The starting design is a 69-residue minibinder with three helices, set against an ArpU family phage packaging/lysis transcriptional regulator from Enterococcus.

Target sequence: MIELLNEIDKKASRKNAKKVLNKYRVLEKIAGRKITLQGVEISDMPKGQASHDTLENQIIKRIDAENECLNILEAIDQLADRERKTLKLAFISSNPCTTLQMAYELQYSERSIERIKSNALIQFAYAYKNGELLVWR

Starting design: NSLEELLKMVDRYYDALEDLAQRRRRAAGLPPVDDDDDDATDAAIAALADDPEYIEITRRFEEWLEQNL

A model of the two together, with the target as the first chain:
Amino acid sequence: MIELLNEIDKKASRKNAKKVLNKYRVLEKIAGRKITLQGVEISDMPKGQASHDTLENQIIKRIDAENECLNILEAIDQLADRERKTLKLAFISSNPCTTLQMAYELQYSERSIERIKSNALIQFAYAYKNGELLVWR
Amino acid sequence: NSLEELLKMVDRYYDALEDLAQRRRRAAGLPPVDDDDDDATDAAIAALADDPEYIEITRRFEEWLEQNL
């Protein structure tokens, strides 16, 4: 009975999805950050300004970032073809695409891209970590 | 800095950009952008490319990010 009355708050759910997707490129940078060992690589780190993070903390941060990148990509892979391609262009590719660029690249109108992206954010919210991003009314 | 703290700063950065975009629109007499309209929000932020406050917010965030990766 409650599930028949449950509707998601689409605005809030899309906002949560966008927040997660906006983090992907930072997460990718963290996951790919090279670990600099003291005394081996001098030119990349000024003396007297060494990071306060321990080596263990840097490794944990990198692993956690890598796992979160995988969570995001796994959710995107569950989406329908158009929605998956749209989110990859908008949030994953090296150069983010505007709506106009996505319309040109995918051969849709800008209005269609807006609709596909809006639906893709909802599909992502359902797919990411078993619906963790969904907000219920 | 934990990963969670880094990601909160990413959220704060995007919130600051949205706030700036709305402030500039209000100053220009334009209606606010609906915060669930991703394309309108992105376009409003893109219009800030030459805004000195946008440049400074982004410079600070990128500098902070490089020091905390």
């Amino acid at each position: 009975m409650i599930e028949l009355l449950n509707e998601i708050d689409k605005k809030a759910s899309r906002k949560n999805a966008k927040k997660v997707l906006n983090k992907y490129r930072v997460l990718e940078k963290i996951a790919g950050r090279k670990i600099t060992l003291q005394g081996v690589e001098i030119s990349d780190m000024p003396k007297g300004q060494a990071s306060h993070d321990t080596l263990e903390n840097q490794i944990i941060k990198r692993i956690d970032a890598e796992n979160e990148c995988l969570n995001i990509l796994e959710a995107i892979d569950q989406l329908a073809d158009r929605e998956r391609k749209t989110l990859k262009l908008a949030f994953i590719s090296s150069n983010p695409c505007t709506t106009l660029q996505m319309a040109y690249e995918l051969q849709y109108s800008e209005r269609s891209i807006e609709r596909i992206k809006s639906n893709a954010l909802i599909q992502f919210a359902y797919a990411y970590k078993n619906g963790e991003l969904l907000v219920w009314r | 800095n934990s990963l969670e703290e880094l990601l909160k700063m990413v959220d704060r950065y995007y919130d600051a950009l949205e706030d700036l975009a709305q402030r500039r629109r209000r100053a220009a007499g334009l209606p606010p952008v609906d915060d669930d309209d991703d394309d309108a929000t992105d376009a409003a932020i893109a219009a800030l490319a030459d805004d000195p406050e946008y440049i400074e917010i982004t410079r600070r965030f990128e500098e902070w990010l490089e020091q905390n990766l």

All structures and binding effects here are computed predictions, with no experimental measurement behind them.

On binder helix 1, L3, L6, L7 and V10 cover a patch formed by target K23, V26, L27, K61, D64 and A65, while D11 pairs with target K23 and Y14 rests on target N22. An acidic loop and helix 2 face the target's basic K11, K18 and K117. At the binder's far end, L65 meets target V26, and L69 lies against target I30 and R33. Each variant is compared with the parent sequence, the best design so far.

## Variant 1

With L7I and Y14W in helix 1, the modelled interaction gets weaker. I7 keeps target K23 but loses L27, perhaps because isoleucine branches closer to the backbone. W14 meets target N22 just as tyrosine does. Binder N1 also loses its backbone hydrogen bond to target K61.

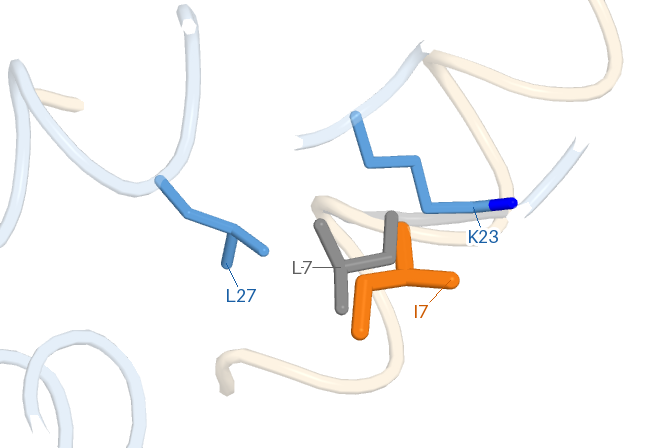
L7I beside target K23 and L27, with the old side chain gray, the new one orange and target residues blue. Only one of the repeated predictions is pictured each time, with dashes for its possible hydrogen bonds; a bond that most other predictions lack is treated as absent in the text.

## Variant 2

N1D and Y14S come out behind in the prediction. The terminal aspartate gives up the bond to target K61, and the small serine no longer reaches target N22. The binder shifts, with L6 taking over target L27 and A65 from L3.

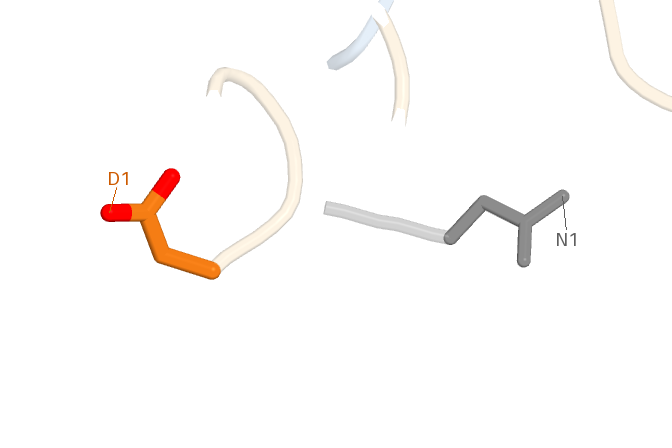
N1D, with the old binder laid onto the new pose and no target residue near enough to draw.

## Variant 3

The combination of L3F, L6F and L69I is inferior by the score. F3 trades target K61 for E68, F6 moves from K61 to V26, L27 and I30, and I69 trades R33 for K61. Binder L7 and V10 lose their hydrophobic partners, so the rings may be displacing their neighbours.

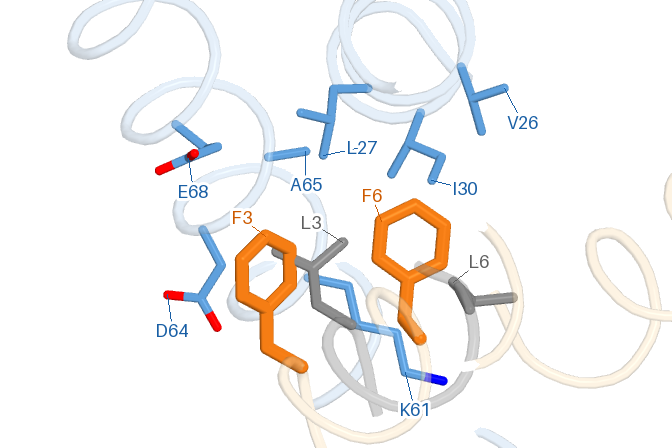
L3F and L6F among target V26, L27, I30, K61, D64, A65 and E68.

## Variant 4

L3F, D36N and D38R make the modelled interaction much weaker. F3 again reaches target E68, and N36 leaves target K11 for a backbone hydrogen bond to K18. R38 bonds to target N22 but forfeits the K18 salt bridge and sits near the like-charged R25. Binder D42 loses its salt bridges too, suggesting that arginine disturbs the fit to this basic surface.

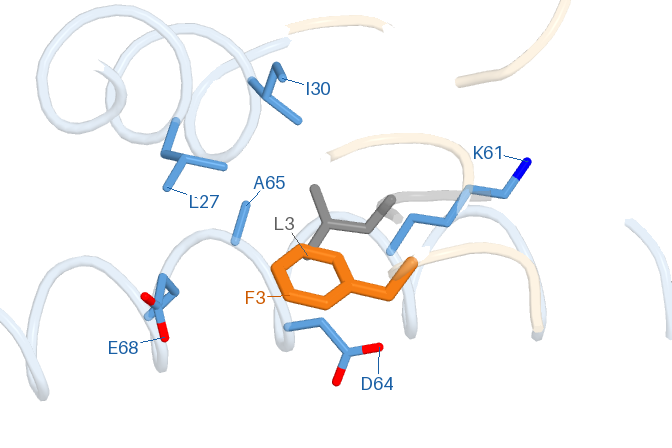
L3F with target L27, I30, K61, D64, A65 and E68.

## Variant 5

L3S with L69F falls far behind in the prediction. Serine retains only target D64 from the leucine's pocket, while F69 keeps target I30 and exchanges R33 for K61 and R62. The pose changes, plausibly because helix 1 has lost a hydrophobic anchor.

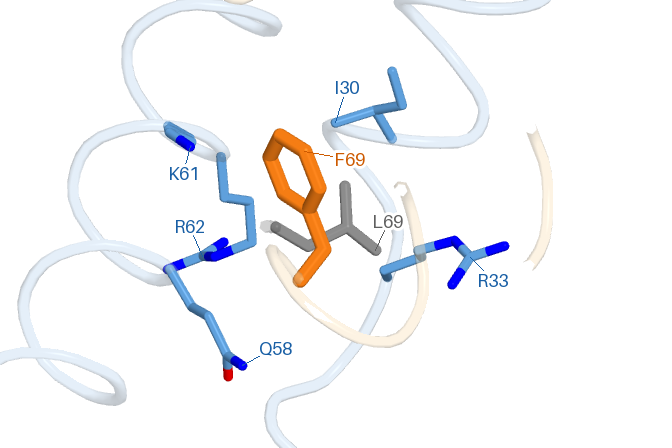
L69F near target I30, R33, K61 and R62, with the old binder laid onto the new pose.

## Variant 6

D11Y and D39S are far inferior by the score. Y11 lies against target K19 instead of pairing with K23. S39 stays beside target E114 but loses the T99 hydrogen bond and K117 salt bridge. Lost charge pairing is a likely cost, though neither swap is tested alone.

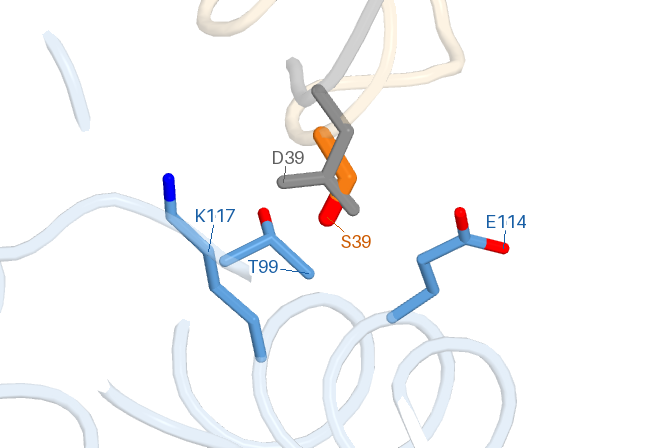
D39S with target T99, E114 and K117.

## Variant 7

After L3M and E66D, the modelled interaction gets much weaker. In a shifted pose, M3 touches target D64 and E68, away from L27 and A65. D66 in helix 3 turns a marginal contact with target R33 into a salt bridge, which apparently cannot offset the packing lost elsewhere.

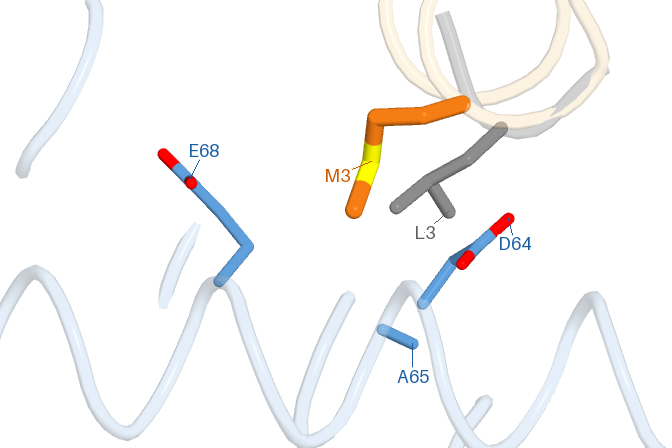
L3M near target D64, A65 and E68, with the old binder laid onto the new pose.

## Variant 8

L3M and L6I come out ahead in the prediction, and both enter the parent sequence. This time M3 holds target L27, D64 and A65, while I6 turns from target K61 to I30, a hydrophobic partner. The contrast with variant 7 suggests that methionine's value depends on the swap accompanying it.

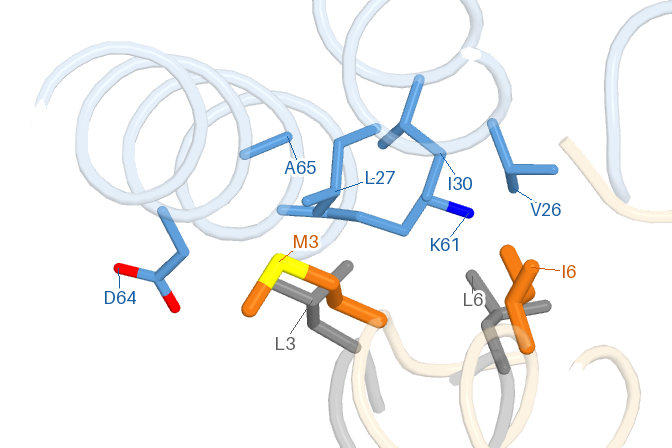
L3M and L6I among target V26, L27, I30, K61, D64 and A65.

## Variant 9

D38E and L69M are about level by the score, so neither is kept. E38 contacts target K18 and L121 but loses the salt bridges to K18 and K117, and binder D39 picks up the latter. M69 adds target R33 to K29 and I30. The gains and losses may cancel.

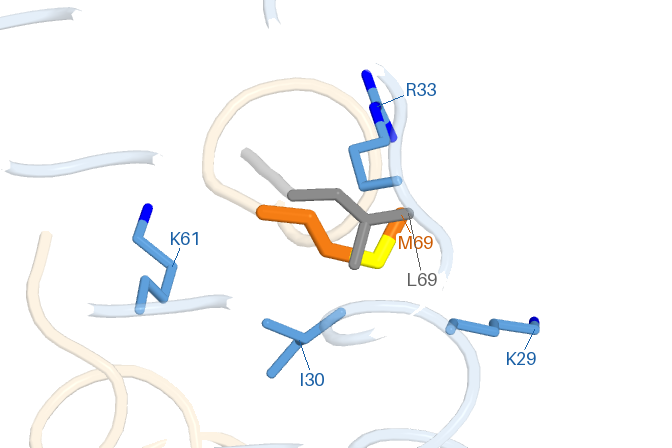
L69M with target K29, I30, R33 and K61.

## Variant 10

M3W and D42K weaken the modelled interaction. The bulky W3 exchanges target L27 for E68, and the binder moves, taking I6 off target I30. In helix 2, K42 bonds to target N22 in place of the K18 and K117 salt bridges, as might be expected from reversing a charge beside lysines.

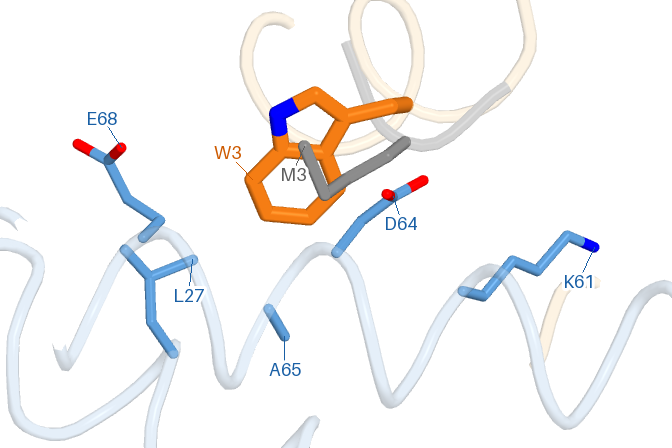
M3W near target L27, D64, A65 and E68, with the old binder laid onto the new pose.

## Variant 11

I6L and V10T leave the design far behind in the prediction. L6 still meets target I30, but T10 only grazes K23 and V26, where valine sits snugly. A hydroxyl may suit this nonpolar contact poorly. The other swap could matter too, since it recreates the M3 and L6 pairing of variant 7.

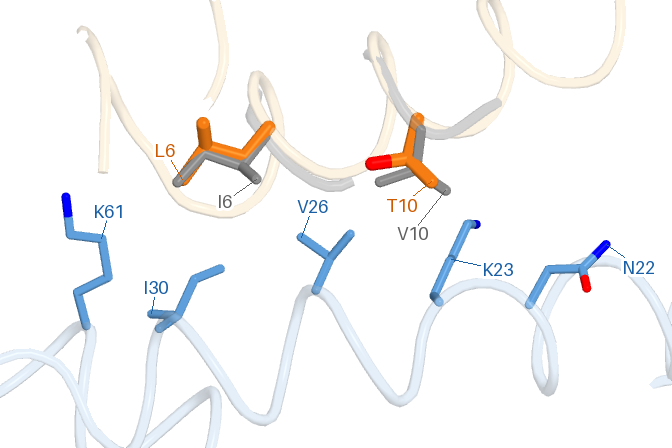
V10T and I6L with target N22, K23, V26, I30 and K61.

## Variant 12

Y14N with D34W is greatly inferior by the score. N14 scarcely reaches target N22, and W34 in the loop gives up a salt bridge to target K11. As the binder repositions, M3 and I6 lose target L27 and I30, so the cost may extend well beyond the swapped sites.

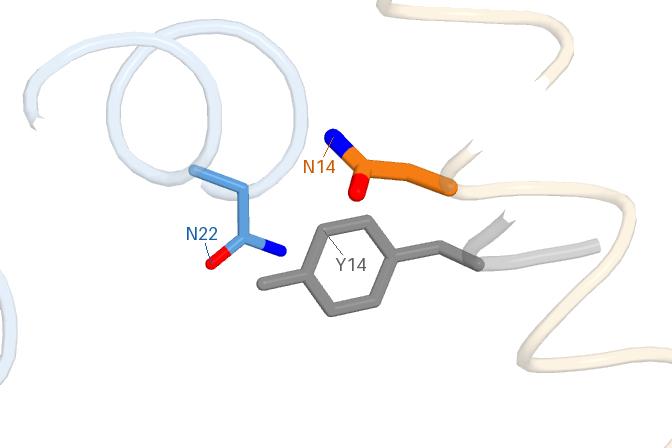
Y14N beside target N22.

## Variant 13

The modelled interaction gets much weaker with I6P, L65H and E66D. P6 still touches target I30, but proline lacks a backbone amide hydrogen and may distort helix 1. The more polar H65 leaves target V26 for K29, and D66 loses a faint contact with target Q49.

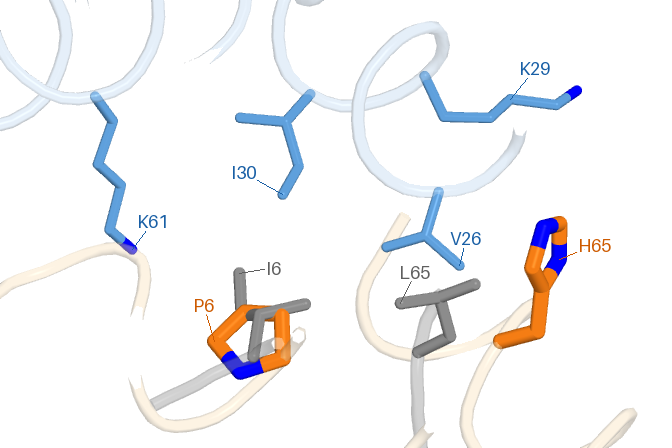
I6P and L65H with target V26, K29, I30 and K61.

## Variant 14

I6Y, L7A and L65N come out far behind in the prediction. The binder cannot be placed reliably, so there are no new contacts to interpret. The original residues cover target K23, V26, L27 and I30, and altering them together probably disrupts the hydrophobic centre of the interface.

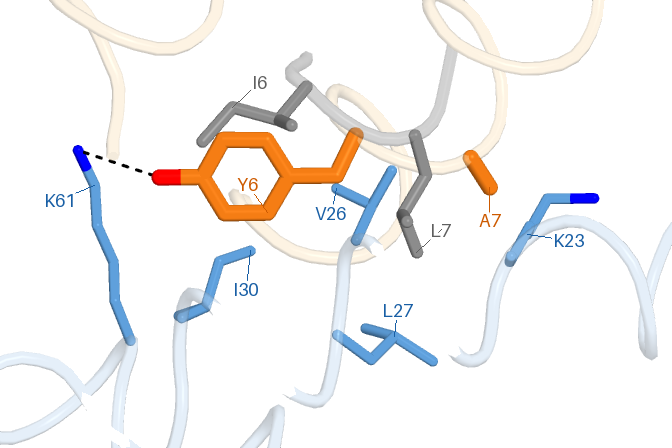
I6Y and L7A with target K23, V26, L27, I30 and K61.

## Variant 15

D35E, D39N and L69Q are superior by the score and join the parent sequence. Neutral N39 removes a like-charge pairing with target E114 and hydrogen bonds to that residue's backbone, as well as to K117 and S118. Q69 keeps target I30, leaves K29 and gains a backbone hydrogen bond to R33. E35, like the aspartate, only brushes target K15, while binder D38 gains a salt bridge to target R14. Relief of repulsion is a plausible reason, but no swap is isolated.

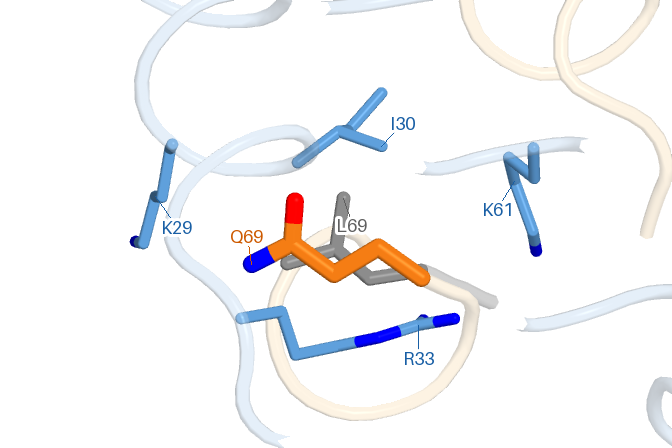
L69Q with target K29, I30, R33 and K61.

## Variant 16

D38L, I55L and Q67R leave the modelled interaction essentially unchanged and are not carried forward. L38 loses the salt bridge to target R14 but lies along R14, K15 and K18, whose long carbon chains may compensate. In helix 3, position 55 has no stable target contact before or after, and R67 loses only glancing ones with target P46 and Q49.

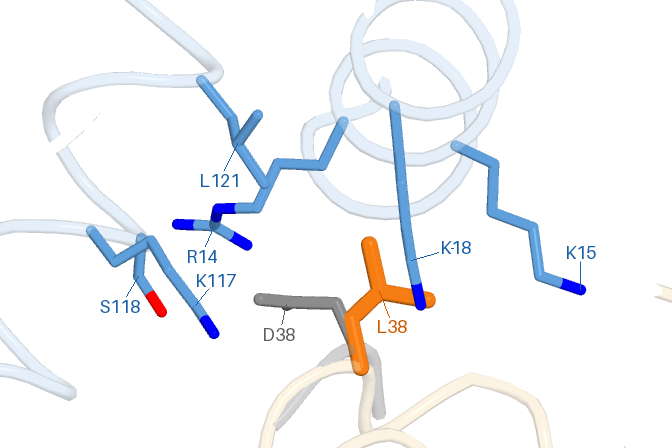
D38L among target R14, K15, K18, K117, S118 and L121.

## Variant 17

D42Y, E66W and N68H are far inferior by the score. The pose is too uncertain for new contacts to explain this. Tyrosine cannot reproduce the salt bridges from D42 to target K18 and K117, which may matter, whereas binder E66 and N68 only skim the target in the parent sequence.

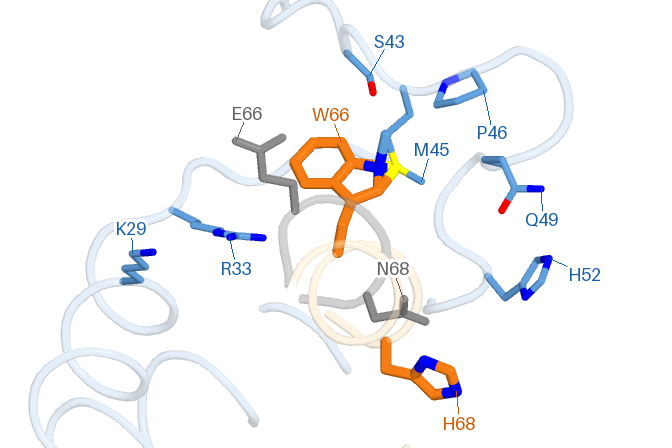
E66W and N68H near target K29, R33, M45, P46 and Q49.

## The resulting design

The best design is variant 15, which carries L3M, L6I, D35E, D39N and L69Q. It comes out far ahead of the start in the prediction, with a confidently modelled interface.

Final sequence: NSMEEILKMVDRYYDALEDLAQRRRRAAGLPPVDEDDDNATDAAIAALADDPEYIEITRRFEEWLEQNQ

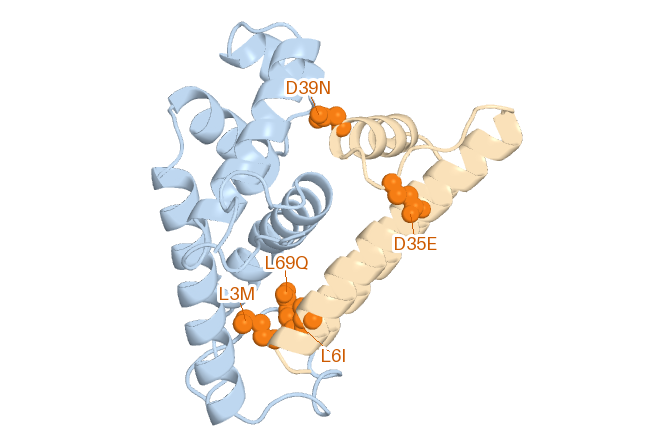
The final complex, with the target pale blue, the binder pale orange and side chains that differ from the start as orange spheres.

The predictions favor medium-sized nonpolar side chains over target V26, L27, I30 and A65, supplied by binder M3, I6, L7, V10 and L65. Methionine at position 3 is favored in company with I6. Beside this patch, the leading designs keep D11 paired with target K23 and Y14 against target N22.

On the target's basic surface, the predictions favor an acidic binder loop and D42 between target K18 and K117. Near target E114, the preferred design uses a neutral hydrogen bonder, N39. Binder positions 38 and 69 appear more tolerant: glutamate or leucine can occupy the first, and methionine or glutamine the second.

The predictions disfavor variants with aromatics or serine at binder position 3, aromatics or proline at 6, polar residues at 10 or 65, and small polar residues at 14. The same holds for removing the acid at 11 or 42, or putting a positive charge at 38. Because every swap is tested alongside others, these preferences are inferred from combinations.